# Shaping a minibinder against calcineurin subunit B

The target is calcineurin subunit B: MGAAESSMFNSLEKNSNFSGPELMRLKKRFMKLDKDGSGSIDKDEFLQIPQIANNPLAHRMIAIFDEDGSGTVDFQEFVGGLSAFSSKGGRDEKLRFAFKVYDMDRDGYISNGELYLVLKQMVGNNLKDQQLQQIVDKTIMEADKDGDGKLSFEEFTQMVASTDIVKQMTLEDLF

The starting minibinder is: SAEELLEKAKKKVEERYNKEKKKSKNDDELIFYYLFYKLDLIVIYFIFFILEINGKLHIFYLVFSQ

A model of the two together, with the target as the first chain:
């Protein structure tokens, strides 16, 4: 382990939900996916994994990890994205990860257009586009307490409060 | 009931994950299979709520529970 890598690990141990041993295991897995040894995993490398390539949400997941929008995920971003799934990740941290699935613009709100796109992606042709838009409009109107036409993180958390989403977001056996 | 539809959809996603987990020969990729399994659950919960409040759970059944 070189001096720059050791400094990175010390920083991540202080600023992440992972221990030194957990970080070493994550680094080993990251390096196996970084096939060209560039230090970053690009979208095409992720999409070479068949299960990821066939998932309609693959681009959203990759975008969540790609915090700076560079089109690649370095090890710090990889760890950062996984931190919510640690047993040490609190409810708020896990719910913020779930929120990012829908907040593709990273503006802190789920817009009407973003909600439409996610719903269209998952429902497909089982609803006509006009019906889908009406559903989205009604959903936002009923949840939008501030009247700004968007869903805040707080409004999102109220909508999912009765579910076990937080419990499901713990990766106990993989770290 | 609505609760039964959600539980059925969750079970289908879990079954798909377990099938893919058994087929995987690359342990280093398992974390991504698991992450995408959880991502599917996150999306299903939110879509379920949306379709429920709009009286469209028959669409949820067609897409996620069948």
């Amino acid at each position: 382990m070189g001096a720059a890598e050791s400094s990175m690990f010390n920083s991540l141990e202080k600023n992440s939900n992972f221990s030194g041993p957990e970080l070493m295991r994550l680094k080993k897995r990251f390096m196996k996916l970084d096939k060209d040894g560039s230090g970053s995993i690009d979208k095409d490398e992720f999409l070479q994994i068949p299960q990821i390539a066939n998932n309609p949400l693959a681009h959203r997941m990759i975008a969540i990890f790609d915090e700076d929008g560079s089109g690649t995920v370095d090890f710090q971003e990889f760890v950062g994205g996984l931190s919510a799934f640690s047993s040490k990740g609190g409810r708020d941290e896990k719910l913020r990860f779930a929120f990012k699935v829908y907040d593709m613009d990273r503006d802190g709100y789920i817009s009407n257009g973003e909600l439409y796109l996610v719903l269209k992606q998952m429902v497909g042709n089982n609803l006509k586009d006009q019906q889908l838009q009406q559903i989205v409009d009604k959903t936002i109107m009923e949840a939008d307490k501030d009247g700004d036409g968007k869903l805040s993180f707080e409004e999102f958390t109220q909508m999912v409060a009765s579910t076990d989403i937080v419990k499901q977001m713990t990766l106990e056996d993989l770290f | 009931s609505a609760e039964e539809l959600l539980e059925k959809a969750k079970k289908k996603v879990e079954e798909r994950y377990n099938k893919e987990k058994k087929k995987s020969k690359n342990d280093d990729e398992l974390i991504f299979y698991y992450l995408f399994y959880k991502l599917d659950l996150i999306v299903i919960y939110f879509i379920f709520f949306i379709l429920e409040i709009n009286g469209k759970l028959h669409i949820f059944y067609l897409v996620f529970s069948q």

All structures and effects on binding here are computed predictions, not measurements.

## Along the binder's second helix

The first variant makes four substitutions: L35→N, Y45→H and N54→E in helix 2, and I59→N in helix 3. Originally, L35 rests on the target's L82, F85 and L171, Y45 and N54 hydrogen-bond to its D164 and T139, and I59 meets its N126 and L127.

The variant ranks far worse, and no reliable bound structure emerges. Making two hydrophobic contacts polar is a plausible cause, though no single substitution can be blamed. The starting design remains the template, the best design so far, on which each variant is built.

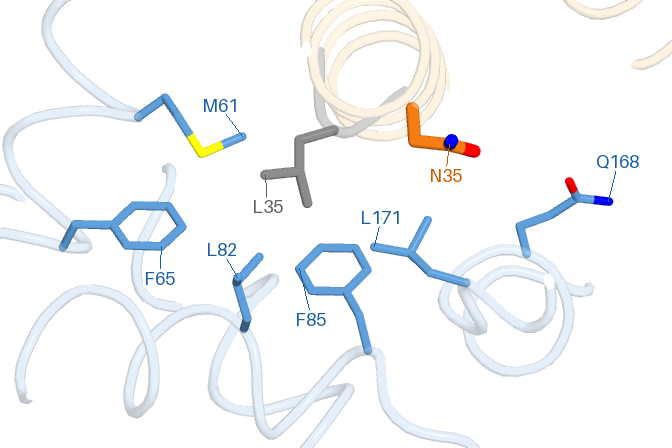
L35→N overlaid on the earlier pose near target L82, F85 and L171, with the old side chain gray, the new one orange and target residues blue. Throughout, dashed lines are the polar contacts of just the one model drawn; some don't hold up in repeat predictions, and the text doesn't count them.

Next come F36→L and N54→Q. F36 sits among the target's I52, N55, A58 and M61, while N54 touches its I135 and T139.

This pair ranks better and becomes the template. L36 keeps most of the ring's partners. Q54 retains the hydrogen bond to target T139, adds one to the backbone of I135 and reaches K138. The longer amide may span this gap better, or leucine may fit its hollow more comfortably.

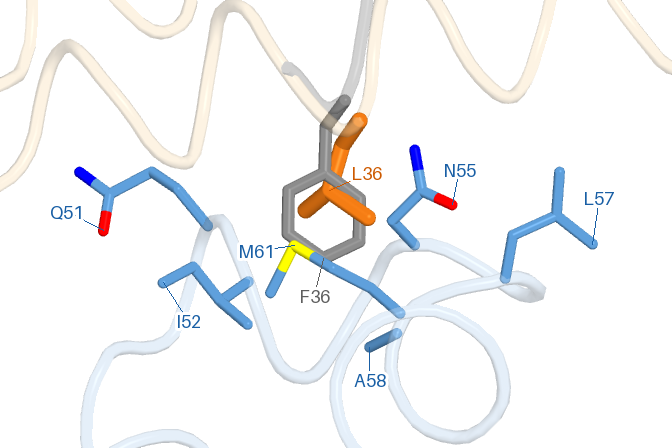
F36→L among target I52, N55, A58 and M61.

F32→I and I59→L follow. F32 occupies a hydrophobic cluster of target L33, F46, I52, M61 and F78, and I59 leans on target L127.

The result is predicted to bind more tightly, so both are carried forward. I32 contacts the same cluster except for F46, and L59 stays on target L127. An aromatic ring appears unnecessary at position 32, but the contacts do not reveal which substitution helps.

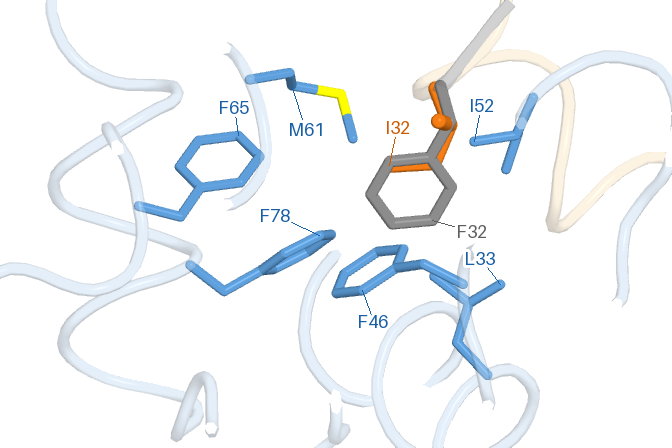
F32→I beside target L33, F46, I52, M61 and F78.

Toward the end of helix 2, I50→V and I53→Y alter one residue that touches target I135 and another that grazes target E142.

The ranking is about the same, and the template stays. V50 shifts to target T139, while Y53 lies against E142. These may simply be exchanges of similar value.

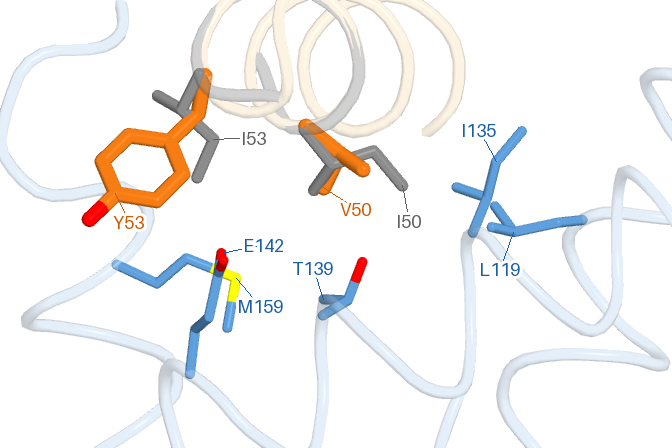
I50→V and I53→Y near target I135, T139 and E142.

L36→F and L51→F put rings in place of two leucines. L36 contacts the target's I52, N55 and M61, and L51 its I135.

Predicted binding is far weaker. F36 regains target A58 and F51 adds target L127, but binder I31 and I32 lose touch with target L82 and M61, respectively. The added bulk may nudge the helix out of its seat, so that local gains cost contacts elsewhere.

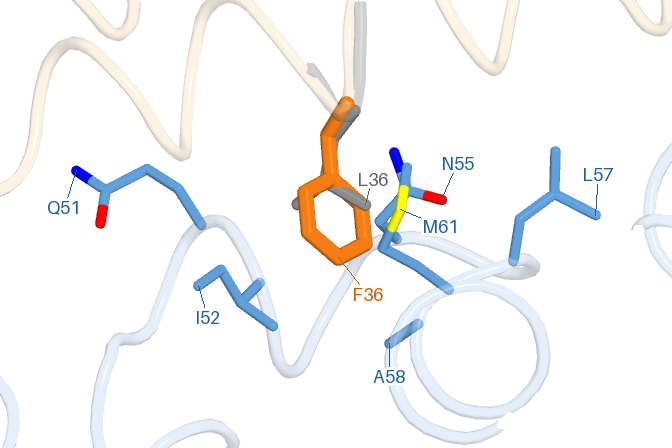
L36→F facing target I52, N55, A58 and M61.

## The hydrophobic core and its rim

Y34→F removes a hydroxyl from a residue lying on target L174. It comes with F64→Q, at a helix 3 position that brushes target M122.

This variant ranks worse. F34 touches target L171 and L174, whereas Q64 finds no lasting partner. Position 34 may favor a polar tip, or F64 may matter more than its light contact suggests.

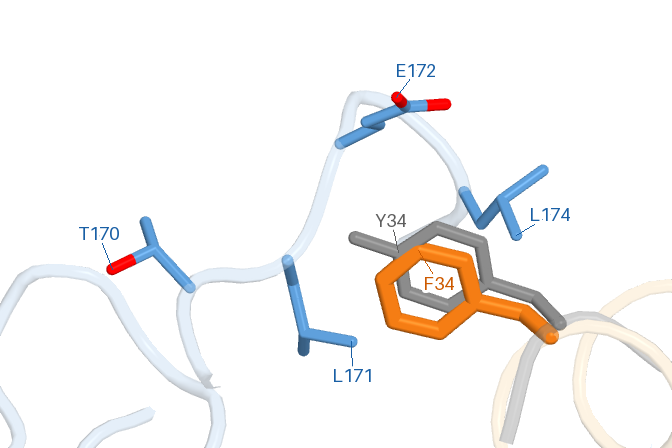
Y34→F alongside target L171 and L174.

L35→V shortens a side chain set against target M61, F65 and F85, while D40→E lengthens one that hydrogen-bonds to target N55.

Predicted binding hardly changes, and neither is kept. V35 gives up target F65, and E40 preserves the hydrogen bond while reaching target L57 and M122. Each retains its chemical character, which probably explains the tolerance, although opposing effects could cancel.

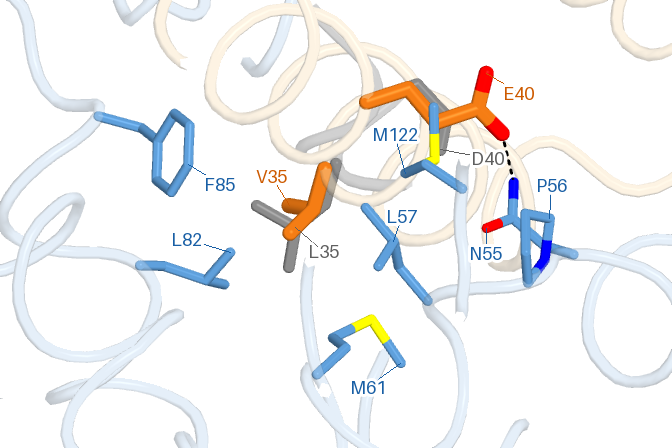
L35→V and D40→E with target N55, L57, M61, F85 and M122.

The next pair is E29→Y and V63→T. E29 touches target I49, and V63, in helix 3, meets target V123, N126 and L127.

The variant ranks level with the template and is set aside. Y29 spreads across target L33, K35 and I49, and binder D28 gains a salt bridge to K35, but T63 loses target L127. A gain at one site might offset a loss at the other.

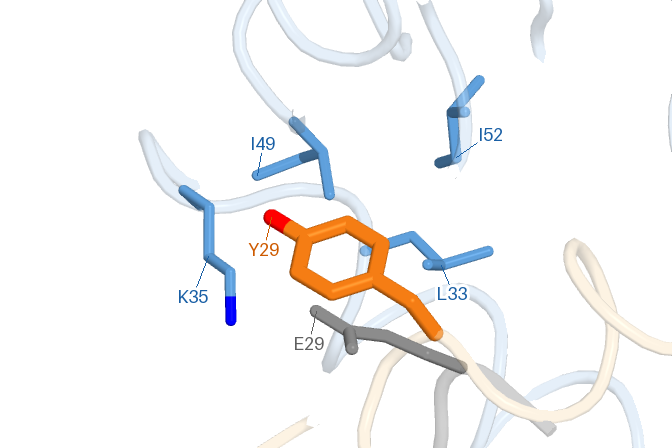
E29→Y near target L33, K35 and I49.

L39→I reshapes a residue contacting target M61 and F97, and L62→A trims one that skims target N126 and L127.

There is no clear change in rank, so the template stands. I39 holds both partners and adds target L57, while A62 remains peripheral. Position 39 seems to accept either isomer, and L62 probably contributes little.

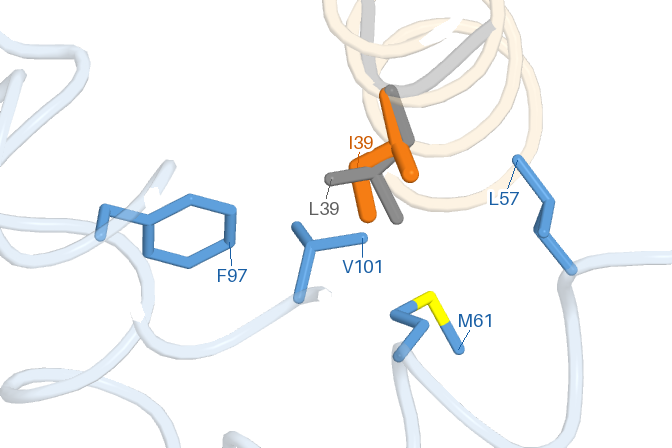
L39→I beside target L57, M61 and F97.

Another variant combines S24→N, E29→Y, Y34→R and I44→V. S24, in a loop, has no stable partner, while E29, Y34 and I44 touch the target's I49, L174 and M122, respectively.

Together they are predicted to stabilize the complex, and all four enter the template. R34 lies along target L171 and L174 and forms a salt bridge with D173. Y29 again covers target L33, K35 and I49, while N24 and V44 make only glancing contacts. Arginine plausibly suits its site because its hydrocarbon stem can cover leucines while its charged tip reaches an acid, but its contribution is not isolated.

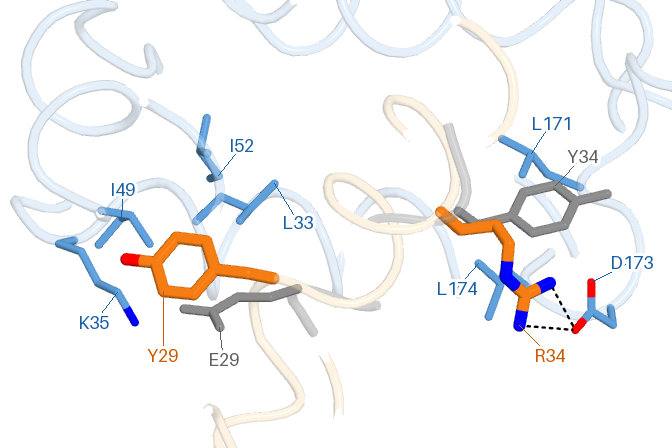
Y34→R and E29→Y with target L171, D173, L174, L33, K35 and I49.

## Facing the target's C-terminal half

L41→F and F49→W enlarge two helix 2 residues. L41 rests on target Q168, and F49 on target M159 and T163.

The pair is predicted to bind more weakly. F41 has no consistent contact, and W49 reaches only the partners that phenylalanine already had. The extra bulk seems to buy nothing while sacrificing the contact at position 41.

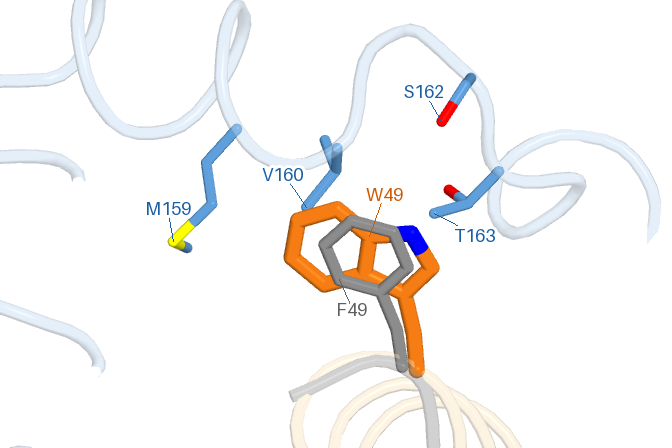
F49→W against target M159 and T163.

R34→H is paired with V63→F. R34 contacts target L171, D173 and L174, and V63 sits against target V123, N126 and L127.

The variant ranks below the template. H34 keeps both leucines but loses the salt bridge, while F63 trades target N126 for L132. Shorter and mostly uncharged, histidine is probably a poor stand-in for arginine, though the ring at 63 could also be responsible.

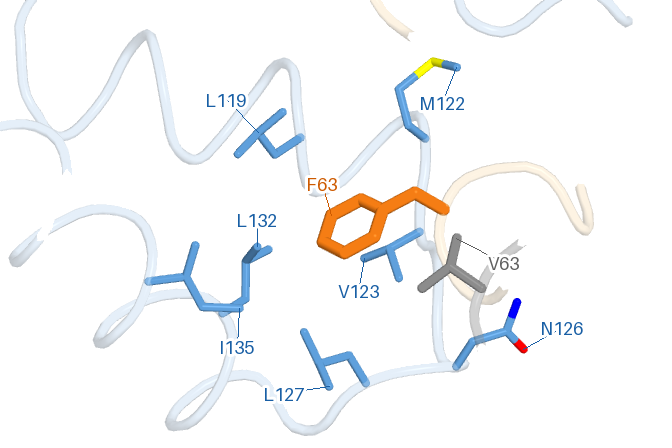
V63→F among target V123, N126, L127 and L132.

## Contacts across both halves of the target

N24→Q, Y29→W, I32→M and L51→Y arrive together. N24 grazes target I49 and Q51, and Y29 covers target L33, K35 and I49. I32 sits among target L33, F46, I52 and M61, and L51 touches target I135.

This combination ranks far worse. W29 leaves target K35 and extends to F46 and I52, which M32 also contacts as it reaches toward F65 and F78. Q24 and Y51 gain no partners. Crowding in the hydrophobic cluster is one possible cause, and the aromatic residue at 51 is another.

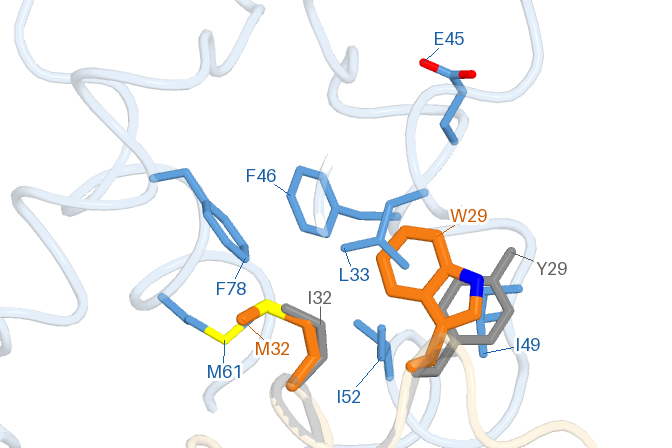
I32→M and Y29→W near target L33, F46, I49, I52, M61 and F78.

K38→D reverses the charge of a residue touching target L171, and L51→M puts a flexible chain where leucine meets target I135.

Predicted binding is essentially unchanged, and the template is retained. D38 contacts target F85, while M51 stays on I135. The positive charge at 38 looks dispensable, and methionine appears to be an adequate substitute at 51.

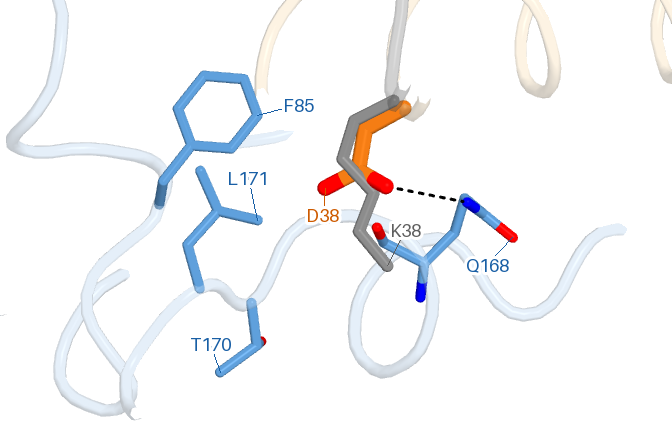
K38→D beside target F85 and L171.

K10→P changes a helix 1 residue that only brushes target Q168. Its companion, D40→M, replaces a residue that hydrogen-bonds to target N55 and touches M122.

These substitutions are predicted to destabilize the complex. M40 contacts target N55, P56, L57 and M122 but lacks the hydrogen bond, and P10 has no steady partner. The missing bond may matter, as may proline's tendency to disrupt helices.

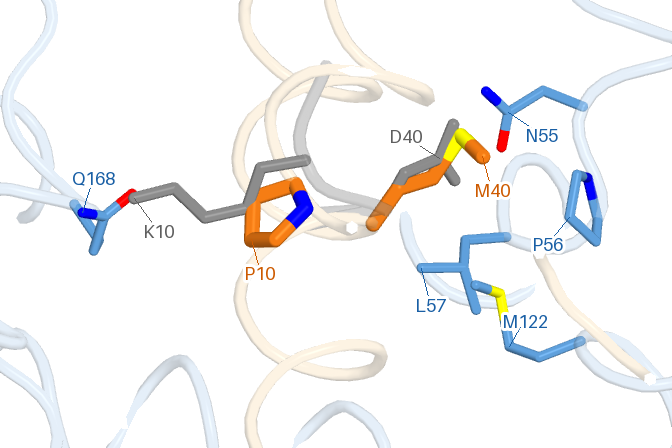
D40→M and K10→P with target N55, P56, L57, M122 and Q168.

With L36→V and L51→R, two leucines change again. L36 nestles among target I52, N55, A58 and M61, and L51 lies on target I135.

The variant is predicted to bind far more weakly. V36 reaches only target N55, and R51 makes no lasting contact. Valine is probably too short for its hollow, while arginine is a poor match for a hydrophobic surface. Every large setback involving position 36 also alters 51, so their effects cannot be separated.

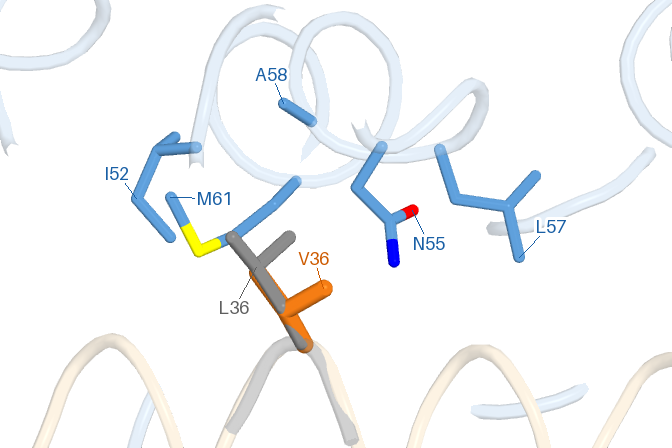
L36→V facing target I52, N55, A58 and M61.

D28→G comes with L35→M. D28 touches target K32 and forms a salt bridge with K35, while L35 contacts target M61, F65, F85 and L171.

The ranking barely moves, and neither is adopted. G28 loses the salt bridge, but neighboring binder D27 forms one with target K32, perhaps compensating. M35 exchanges target L171 for L82, consistent with a site that accepts several hydrophobic shapes.

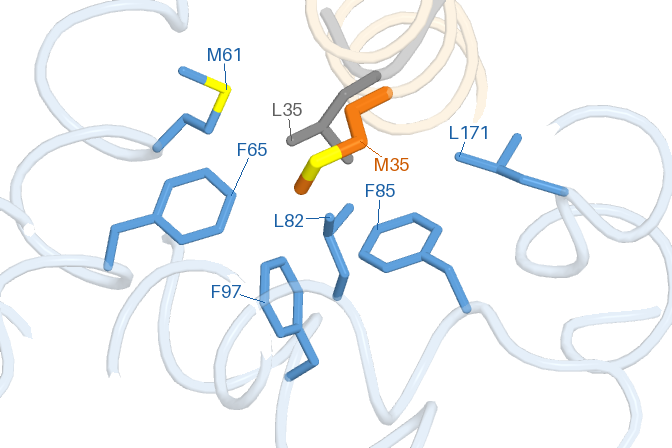
L35→M among target M61, F65, L82, F85 and L171.

## The whole interface

The best design carries S24→N, E29→Y, F32→I, Y34→R, F36→L, I44→V, N54→Q and I59→L. It ranks far better than the start, and its interface is predicted with confidence.

Its sequence is: SAEELLEKAKKKVEERYNKEKKKNKNDDYLIIYRLLYKLDLIVVYFIFFILEIQGKLHLFYLVFSQ

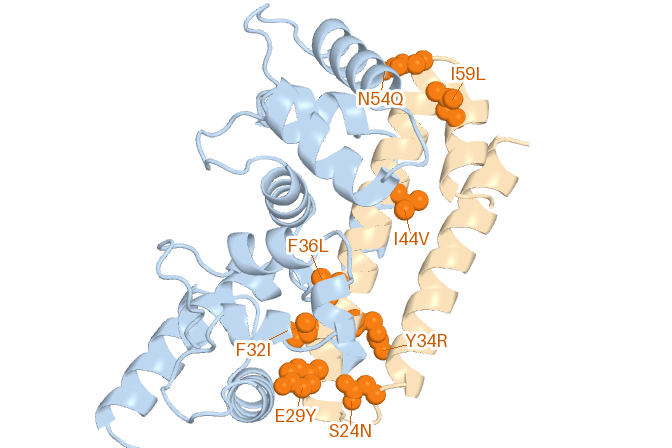
The final complex, with the target pale blue, the binder pale orange and side chains that differ from the start as orange spheres.

The predictions favor a long helix with a hydrophobic face of well-fitted side chains. On the binder, that means isoleucine at 32, leucine at 36, nonpolar residues at 35 and 39, and leucine or methionine at 51. Binder F46, never varied, sits in a broad pocket that includes target Y102, L115 and F156, while L59 and V63 cover target L127.

Around this core, the favored polar residues have specific partners: arginine at 34 for target D173, an acid at 40 for target N55, and glutamine at 54 for target T139 and the I135 backbone.

Because substitutions come in groups, the warnings are tentative. The predictions disfavor combinations that make position 35 polar, enlarge or shrink L36, put a ring or charge at 51, add bulk at 41, 49 or 63, or place proline in a helix.